The starting design is an antibody Fv that sits against a largely helical face of a ribbon-helix-helix CopG domain-containing protein from Enterobacterales. Nothing here has been measured: the structures and all effects on binding are computed predictions.

Target: MGTSNDHLKFFRLRIDEDIIEKINREAQIKDGMKQDLISDVADWFATQRSKGEIPPRYFASRTCAEYEGIWVRKETAKRIEELAKTDGTNASRVLYTALARYVEKK

Starting design: VH: QVQLVQSGAEVKKPGASVKVSCKASGYTFTNPFMHWVRQAPGQGLEWMGRINANDGDTKYAPRLQDRVTMTRDTSTSTVYMELSSLRSEDTAVYYCARFMSGYRMAYWGQGTTVTVSS VL: DVVMTQSPLSLPVTLGQPASISCKSSQSLDDEFLPAKLHWFQQRPGQSPRRLIYKVSYRSSGVPDRFSGSGSGTDFTLKISRVEAEDVGVYYCMQSLQGPYTFGQGTRLEIK

Predicted structure:
Amino acid sequence: MGTSNDHLKFFRLRIDEDIIEKINREAQIKDGMKQDLISDVADWFATQRSKGEIPPRYFASRTCAEYEGIWVRKETAKRIEELAKTDGTNASRVLYTALARYVEKK
Amino acid sequence: QVQLVQSGAEVKKPGASVKVSCKASGYTFTNPFMHWVRQAPGQGLEWMGRINANDGDTKYAPRLQDRVTMTRDTSTSTVYMELSSLRSEDTAVYYCARFMSGYRMAYWGQGTTVTVSS
Amino acid sequence: DVVMTQSPLSLPVTLGQPASISCKSSQSLDDEFLPAKLHWFQQRPGQSPRRLIYKVSYRSSGVPDRFSGSGSGTDFTLKISRVEAEDVGVYYCMQSLQGPYTFGQGTRLEIK
Repeated sequence: MGTSNDHLKFFRLRIDEDIIEKINREAQIKDGMKQDLISDVADWFATQRSKGEIPPRYFASRTCAEYEGIWVRKETAKRIEELAKTDGTNASRVLYTALARYVEKK
Repeated sequence: QVQLVQSGAEVKKPGASVKVSCKASGYTFTNPFMHWVRQAPGQGLEWMGRINANDGDTKYAPRLQDRVTMTRDTSTSTVYMELSSLRSEDTAVYYCARFMSGYRMAYWGQGTTVTVSS
Repeated sequence: DVVMTQSPLSLPVTLGQPASISCKSSQSLDDEFLPAKLHWFQQRPGQSPRRLIYKVSYRSSGVPDRFSGSGSGTDFTLKISRVEAEDVGVYYCMQSLQGPYTFGQGTRLEIK
């Protein structure tokens, strides 16, 4: 079990149930894995930020939201962590914002 | 390490059916989809379909959907591809594979040669 | 069905020289948010295929960095920066955006 996750990094963050449900549903429709879809969305967000297409404005998750465990690819996690340092926030906030913007625009 | 081991070569007559097995061994945090791809002698690759090994859901290439059936046996970690009403143009090497996007590794079986001759 | 067209179909290359293989789809593989579902496979003589590149530009584990992929829309390219003897084989692109998933017809790379 543990050896299959050596290419992934774990994040624990508060995230709205409806966001997670939409991500789960879309991954199934695309014959894909949730963690791969989440990683692709995070990579998209980081790319948009580097191009200046999206401002460095980060959303706070609702305080009533439950904590979720989210796995992303290690290379994506590095991009998120670097972006968080550059924009003066933390990686969980970056990841939450990426998912929220993706679901909002879908 | 994940290995995909397929059943051995088959020689069939036109009109018969063939059932090829693909057994997965080793553990991986992977997509449950197993794909089948065939390659006729000297030709390219043709996607036949895929099965979700967890729930049995299938998608088949339209050219083959009336002749192909994919099933799984979760107790043995084995998937099966059955092709009925065989024709000489079904002569090919049949591969099972886990190769969809999101995998760090893609895994292919060793291939199963099916020869259809009268 | 999405038709995938490769060029060239035969590619003789001198060892150490670059190689480039084109793959064109009959319809756009673009997505506003996500990488295109365009993948590259290598089949060495007598072997099963193996995936080299997935989602346009991601290298599979164990694939040397001399292999790179690029492209968008309908036009995609696989590049080998310096061809080595072990690169001999047939290269296929594949789309997994729409079923049925479809491969290009293959490009045979040979050392001349």

Residues are numbered sequentially along each chain, without an antibody numbering scheme. Heavy-chain Phe33, Arg50 and Lys59 and light-chain Tyr101 gather around Asp31, in a loop of the target. Light-chain CDR-L1 lies against the target's helices, while light-chain Lys55 pairs with target Asp36 and Asp40. Each design below edits the best one so far, called the template.

## Design 1: heavy-chain S101R

Heavy-chain Ser101, in CDR-H3, only grazes target Asp36. There is reason to expect that S101R makes binding weaker, so the template stays. The variant has no reliable placement on the target, which leaves no contacts to explain the loss.

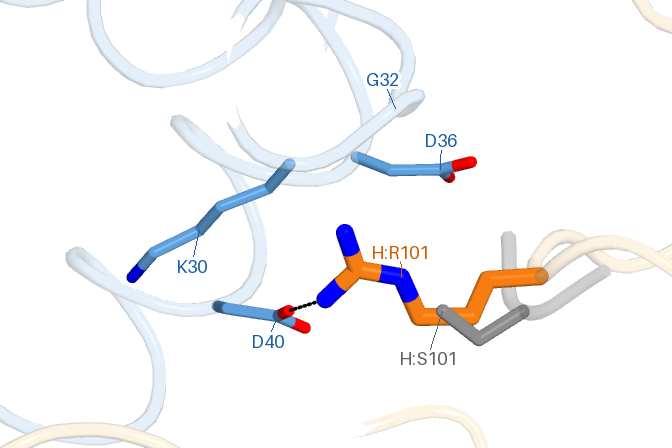
Heavy-chain S101R, with the old side chain in gray, the new one in orange and target Lys30, Gly32, Asp36 and Asp40 in blue. The close-ups each come from a single predicted structure, whose polar contacts are dashed; the discussion ignores those that don't recur across predictions.

## Design 2: heavy-chain T28S/R50K

Heavy-chain Thr28, in CDR-H1, makes no lasting contact, while heavy-chain Arg50, in CDR-H2, rests against target Asp31 and forms a salt bridge with it. From what the model says, T28S/R50K likely diminishes binding, and it is dropped. The bound arrangement is uncertain. Disturbing the arginine's contact is a plausible cause, but this pair cannot separate the edits.

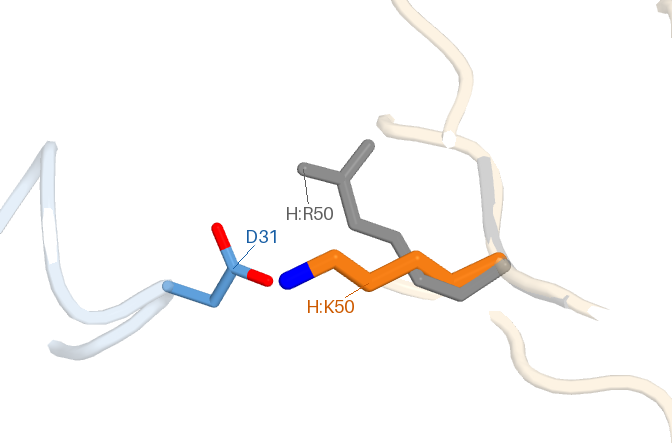
Heavy-chain R50K, overlaid on the template's pose, beside target Asp31.

## Design 3: light-chain F33I

Light-chain Phe33, in CDR-L1, lies against target Trp44, Tyr102, Lys105 and Lys106. With F33I engineered in, the target is predicted to find the antibody a tighter partner, and this becomes the template.

Isoleucine keeps all those neighbours except Lys106. Light-chain Glu32 gains a salt bridge to target Lys105, and light-chain Leu34 now meets target Tyr102. A smaller hydrophobic side chain may let the loop settle more comfortably.

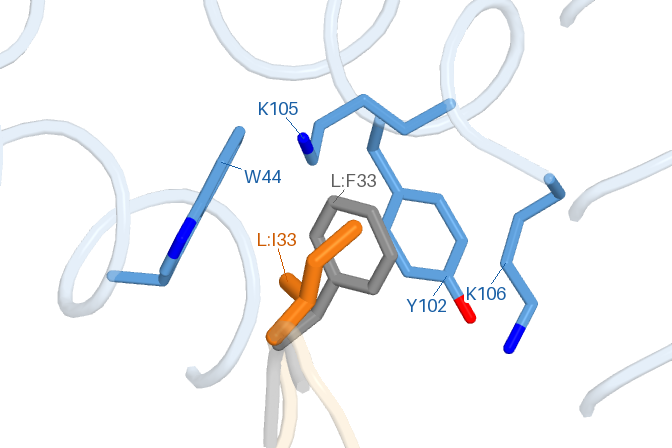
Light-chain F33I with target Trp44, Tyr102, Lys105 and Lys106.

## Design 4: heavy-chain F33Y/light-chain Y101H

Both residues meet target Asp31: heavy-chain Phe33, in CDR-H1, by packing, and light-chain Tyr101, in CDR-L3, by a hydrogen bond. For the F33Y/Y101H variant, predicted affinity declines sharply, and the template stands. No dependable complex emerges. The shorter histidine might miss the hydrogen bond, though either edit could be responsible.

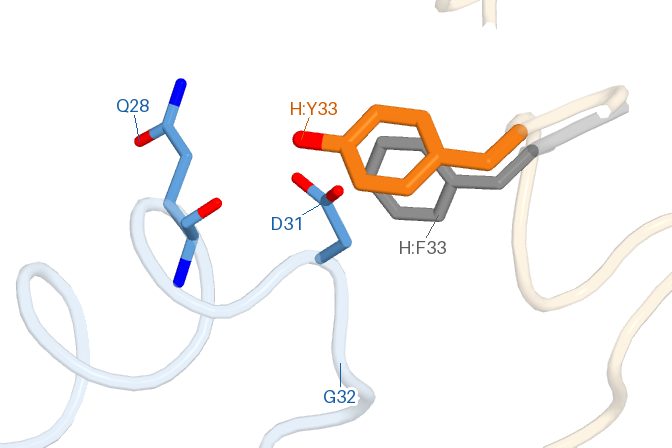
Heavy-chain F33Y, overlaid on the template's pose, with target Gln28, Asp31 and Gly32.

## Design 5: heavy-chain Y103W/light-chain Y58H

Heavy-chain Tyr103, in CDR-H3, brushes target Asp36, and light-chain Tyr58, in CDR-L2, skims target Asp40, Asp43 and Arg73. In the Y103W/Y58H variant, modelled recognition of the target about equals the template's, and neither edit is kept.

The tryptophan grazes target Met33, and the histidine has no regular partner. Heavy-chain Arg104 gains a salt bridge to target Glu75 while light-chain Glu32 loses its bridge to target Lys105, perhaps an even trade.

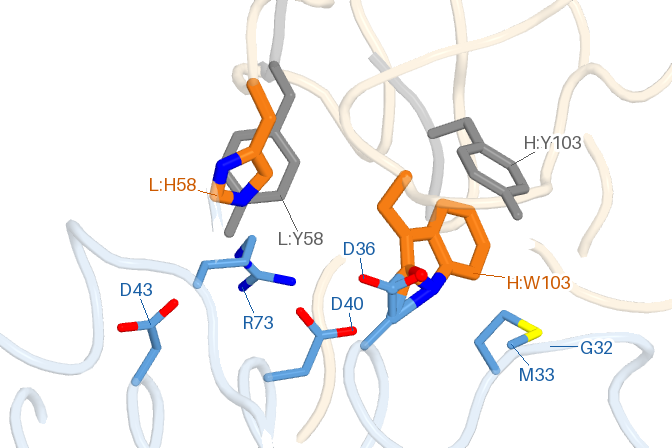
Heavy-chain Y103W and light-chain Y58H with target Gly32, Met33, Asp36, Asp40, Asp43 and Arg73.

## Design 6: light-chain I33V

Light-chain Ile33 nestles against target Trp44, Tyr102 and Lys105. There is reason to expect that I33V makes binding neither stronger nor weaker, so isoleucine stays. Valine reaches the same residues, although light-chain Leu34 slips off target Tyr102. Heavy-chain Tyr27 and Arg104 pick up target Thr3 and His7, respectively. Either branched side chain seems to suit this patch.

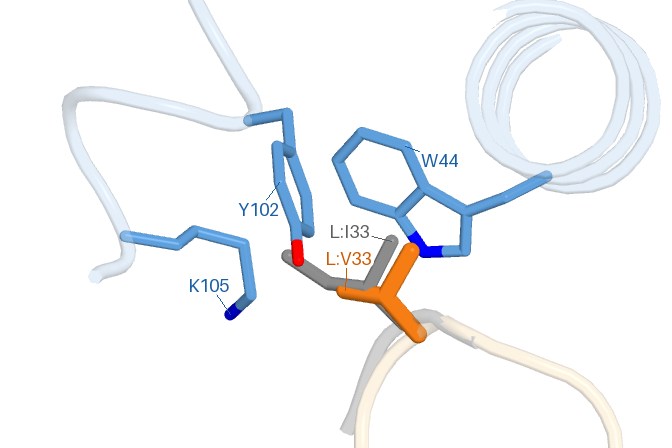
Light-chain I33V with target Trp44, Tyr102 and Lys105.

## Design 7: light-chain G99K

Light-chain Gly99, in CDR-L3, has no consistent contact with the target. From what the model says, G99K likely enhances binding, and it joins the template.

The lysine forms a salt bridge with target Asp31 and a hydrogen bond to the backbone of target Ile29, both of which heavy-chain Lys59 gives up. Light-chain Lys37 also comes to rest on target Lys30. Since one lysine takes over from another, the gain may come from a better angle of approach.

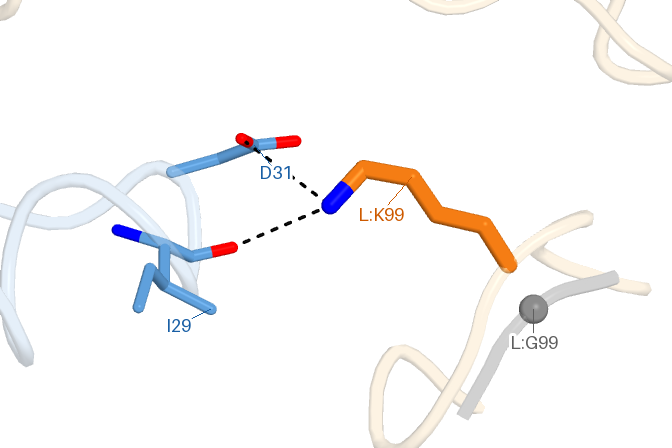
Light-chain G99K with target Ile29 and Asp31.

## Design 8: heavy-chain N31D/F33Y

In CDR-H1, heavy-chain Asn31 hydrogen-bonds to the backbone of target Asp31 and touches target Met33, while heavy-chain Phe33 leans on target Gln28 and Asp31. With N31D/F33Y, the target is expected to find an essentially unchanged partner, and the template stays.

The new aspartate keeps the methionine contact but loses the hydrogen bond. The tyrosine remains on target Asp31 and bonds to the backbone of target Gln28, possibly compensating. Its tolerance here casts suspicion on light-chain Y101H in design 4, though the templates differ.

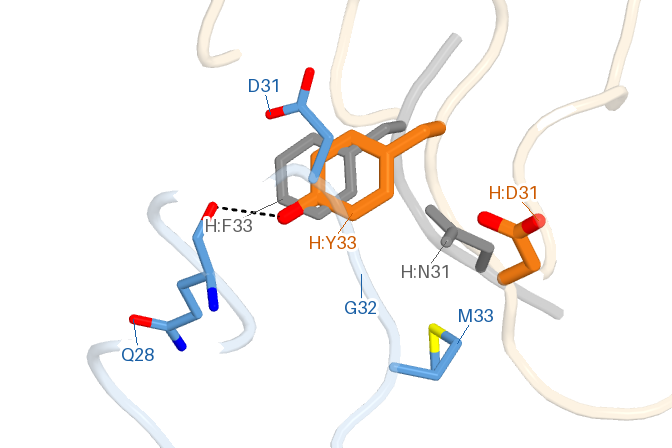
Heavy-chain N31D/F33Y with target Gln28, Asp31, Gly32 and Met33.

## Design 9: heavy-chain S101D

In this template, heavy-chain Ser101 has no settled contact. For the S101D variant, computed affinity holds steady, so the template does too. The aspartate touches target Met33 and Asp36 and hydrogen-bonds to the methionine's backbone, while heavy-chain Asn52 bonds to target Gln28. The cost of bringing two acids together may offset these gains.

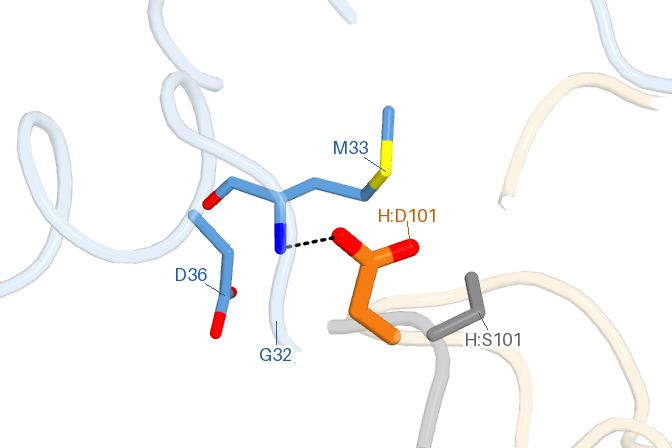
Heavy-chain S101D with target Gly32, Met33 and Asp36.

## Design 10: heavy-chain R50Y

Heavy-chain Arg50 presses against target Asp31 and pairs with its charge. In the R50Y variant, predicted recognition is poorer than in the template, so arginine stays. Tyrosine finds no stable contact, and light-chain Lys99 also loses its salt bridge to that aspartate. A new hydrogen bond from heavy-chain His35 apparently cannot replace the lost charge pairing.

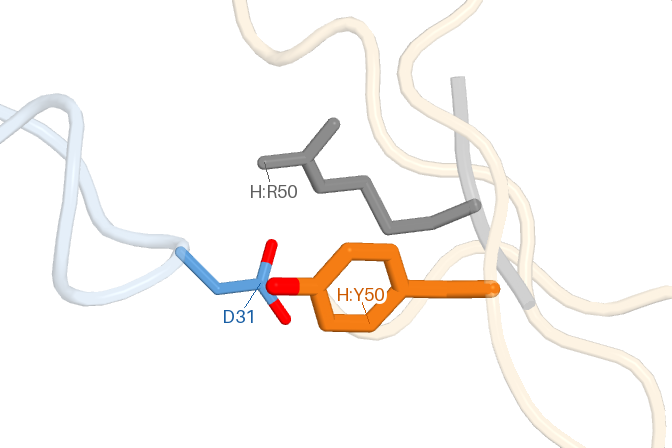
Heavy-chain R50Y beside target Asp31.

## Design 11: heavy-chain N31S/G102A

Heavy-chain Asn31 touches target Met33 and bonds to the backbone of target Asp31, while heavy-chain Gly102, in CDR-H3, skims target Asp36. There is reason to expect that N31S/G102A leaves binding about where it is, and the pair is not kept. Serine retains only the methionine contact, and alanine brushes the same residue. Again, the asparagine's hydrogen bond looks dispensable.

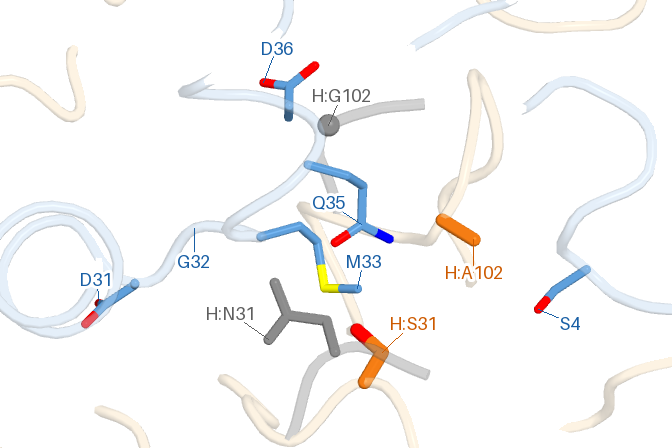
Heavy-chain N31S/G102A with target Ser4, Asp31, Gly32, Met33, Gln35 and Asp36.

## Design 12: heavy-chain F33S/light-chain L34R

Heavy-chain Phe33 covers target Gln28 and Asp31, and light-chain Leu34, in CDR-L1, sits against target Leu37 and Tyr102. From what the model says, F33S/L34R likely diminishes binding, and the template stands.

Serine hardly reaches target Asp31. Arginine keeps target Leu37, leaves target Tyr102 and forms salt bridges with target Asp36 and Asp40. Lost packing at either site may outweigh those new bridges.

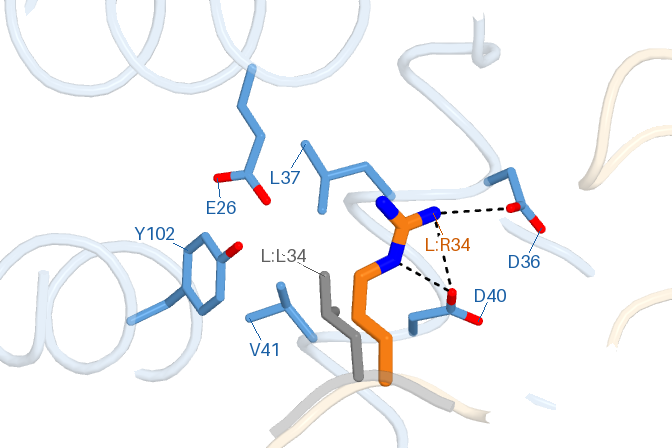
Light-chain L34R with target Glu26, Asp36, Leu37, Asp40, Val41 and Tyr102.

## Design 13: heavy-chain S101D/A106S

Neither heavy-chain Ser101 nor heavy-chain Ala106, both in CDR-H3, holds a contact with the target. With S101D/A106S engineered in, the target is predicted to find a tighter partner, and both edits enter the template.

The aspartate merely grazes target Met33, and the new serine has no steady partner. Elsewhere, light-chain Tyr58 gains packing and a hydrogen bond with target Arg73, while light-chain Lys37 nears the like charge of target Lys30. Because S101D alone is neutral on the same template, A106S seems to matter, by itself or in combination. Its contacts do not explain how, though it might adjust the loop's shape.

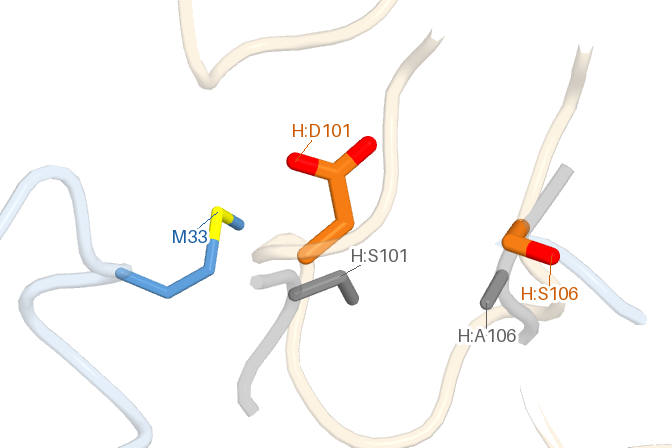
Heavy-chain S101D/A106S with target Met33.

## Design 14: heavy-chain R50K

Heavy-chain Arg50 still gives target Asp31 both packing and a salt bridge, and this time R50K comes alone. For this variant, predicted affinity declines steeply, so arginine stays.

Lysine keeps the bridge but not the packing. Heavy-chain Asn31 loses its backbone bond to target Asp31, heavy-chain His35 leaves that residue, and heavy-chain Phe33 leaves target Gln28. Charge alone seems insufficient: arginine's broad, flat guanidinium group may organize the whole site.

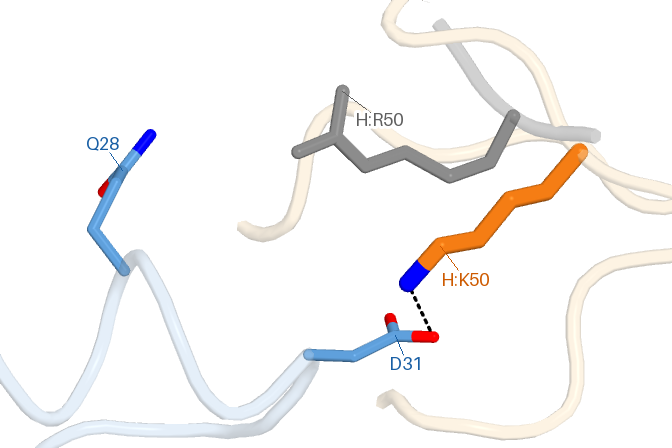
Heavy-chain R50K with target Gln28 and Asp31.

## Design 15: heavy-chain R50G/light-chain Y54F

Heavy-chain Arg50 holds target Asp31, while light-chain Tyr54, in the framework, brushes target Asp36. In the R50G/Y54F variant, modelled recognition is far poorer than in the template, and both edits are dropped.

Glycine loses the arginine's contacts, whereas phenylalanine behaves much like the tyrosine. Heavy-chain Tyr103 and light-chain Leu34 gain packing on target Arg73 and Asp40, respectively. The missing arginine is the likelier cause, although neither edit is tested alone.

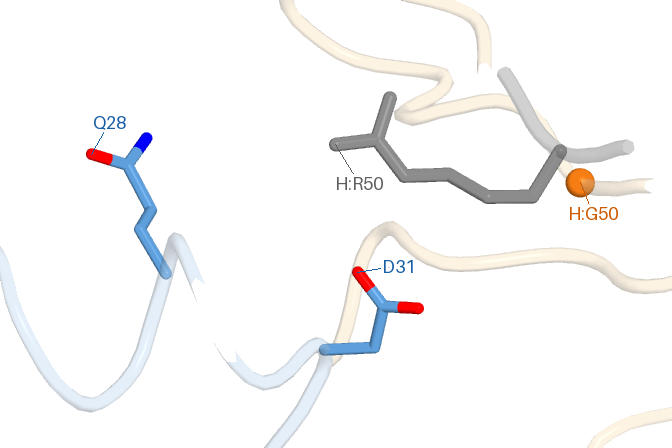
Heavy-chain R50G with target Gln28 and Asp31.

## Design 16: light-chain K55Y

Light-chain Lys55, in CDR-L2, forms salt bridges with target Asp36 and Asp40, close to the like charge of target Arg73. There is reason to expect that K55Y makes binding much weaker, so lysine stays. Tyrosine only skims target Asp40. Pairing with the acids appears to be worth far more than any relief from repulsion.

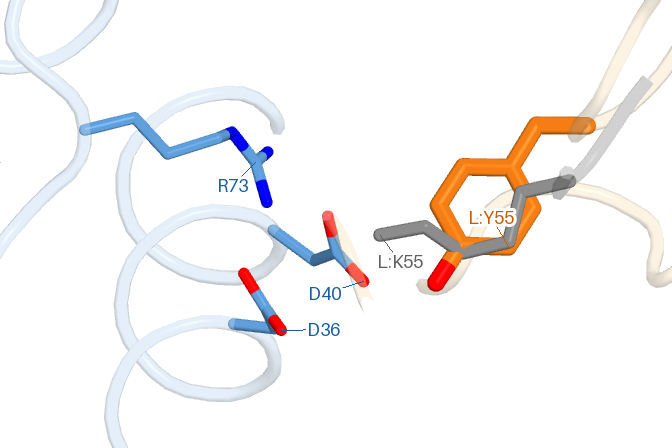
Light-chain K55Y with target Asp36, Asp40 and Arg73.

## Design 17: light-chain I33V

Light-chain Ile33 still rests on target Trp44, Tyr102 and Lys105 in the updated template. From what the model says, I33V likely has no appreciable effect on binding, and it is not adopted. Valine keeps the same partners, again suggesting that isoleucine's extra carbon adds little.

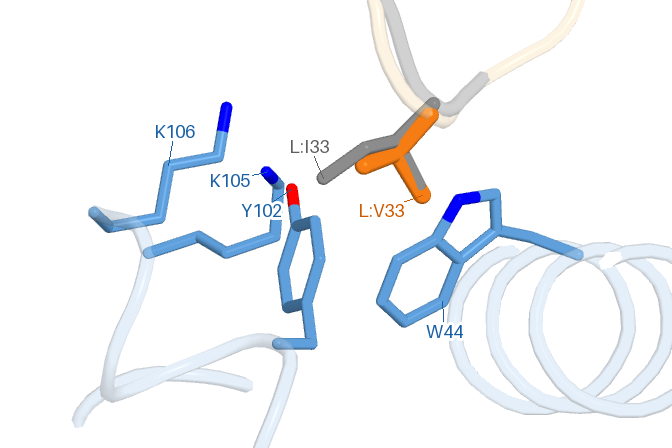
Light-chain I33V with target Trp44, Tyr102, Lys105 and Lys106.

## Design 18: light-chain K55Q

This edit puts a neutral amide where light-chain Lys55 bridges target Asp36 and Asp40. With K55Q, the target is expected to find a looser partner, and the template stands.

Glutamine hydrogen-bonds to target Asp40, which light-chain Leu34 now touches too. Light-chain Asp31 gains a salt bridge to target Lys30 but approaches the like charge of target Glu26. Keeping a polar contact may explain why the loss is milder than with tyrosine.

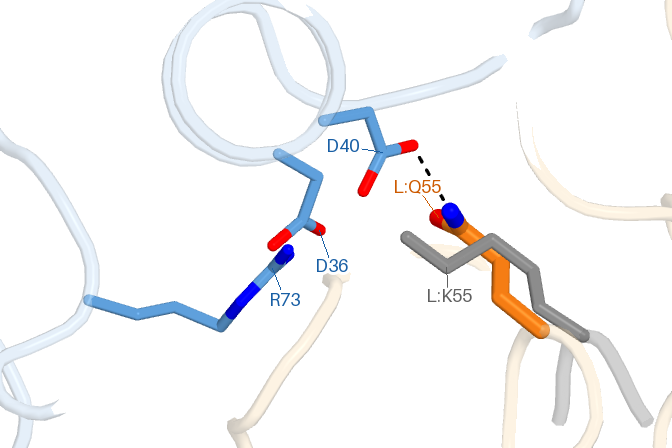
Light-chain K55Q with target Asp36, Asp40 and Arg73.

## What the predictions favor

The best design is design 13, which carries light-chain F33I/G99K and heavy-chain S101D/A106S and is predicted to bind far better than the start, with a confidently modelled interface.

Its sequence: VH: QVQLVQSGAEVKKPGASVKVSCKASGYTFTNPFMHWVRQAPGQGLEWMGRINANDGDTKYAPRLQDRVTMTRDTSTSTVYMELSSLRSEDTAVYYCARFMDGYRMSYWGQGTTVTVSS VL: DVVMTQSPLSLPVTLGQPASISCKSSQSLDDEILPAKLHWFQQRPGQSPRRLIYKVSYRSSGVPDRFSGSGSGTDFTLKISRVEAEDVGVYYCMQSLQKPYTFGQGTRLEIK

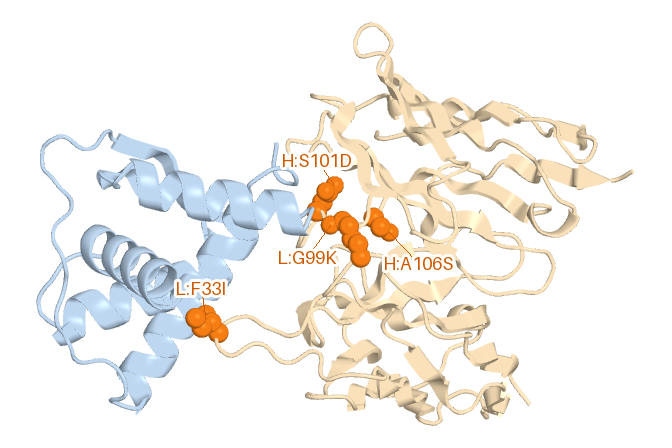
The whole final complex, with the target in pale blue, the antibody in pale orange and the side chains that differ from the start as orange spheres.

The predictions favor positive charge at two acidic sites. Target Asp31 is best served by arginine at heavy-chain 50 and lysine at light-chain 99, alongside an aromatic ring at heavy-chain 33 and the hydrogen bond from light-chain Tyr101, though the evidence for those two comes from paired edits. Target Asp36 and Asp40 call for lysine at light-chain 55.

Against target Trp44 and Tyr102, the model prefers a compact, branched hydrophobic residue at light-chain 33, either isoleucine or valine, with light-chain Leu34 beside it. In CDR-H3 it favors heavy-chain Asp101 together with Ser106, despite their scant contact with the target.

The changes to avoid, on these predictions, are replacing heavy-chain Arg50, even with lysine, neutralizing light-chain Lys55, and putting arginine at heavy-chain 101. Giving up the packing of heavy-chain Phe33 and light-chain Leu34 together is also disfavored, even when new salt bridges come in return.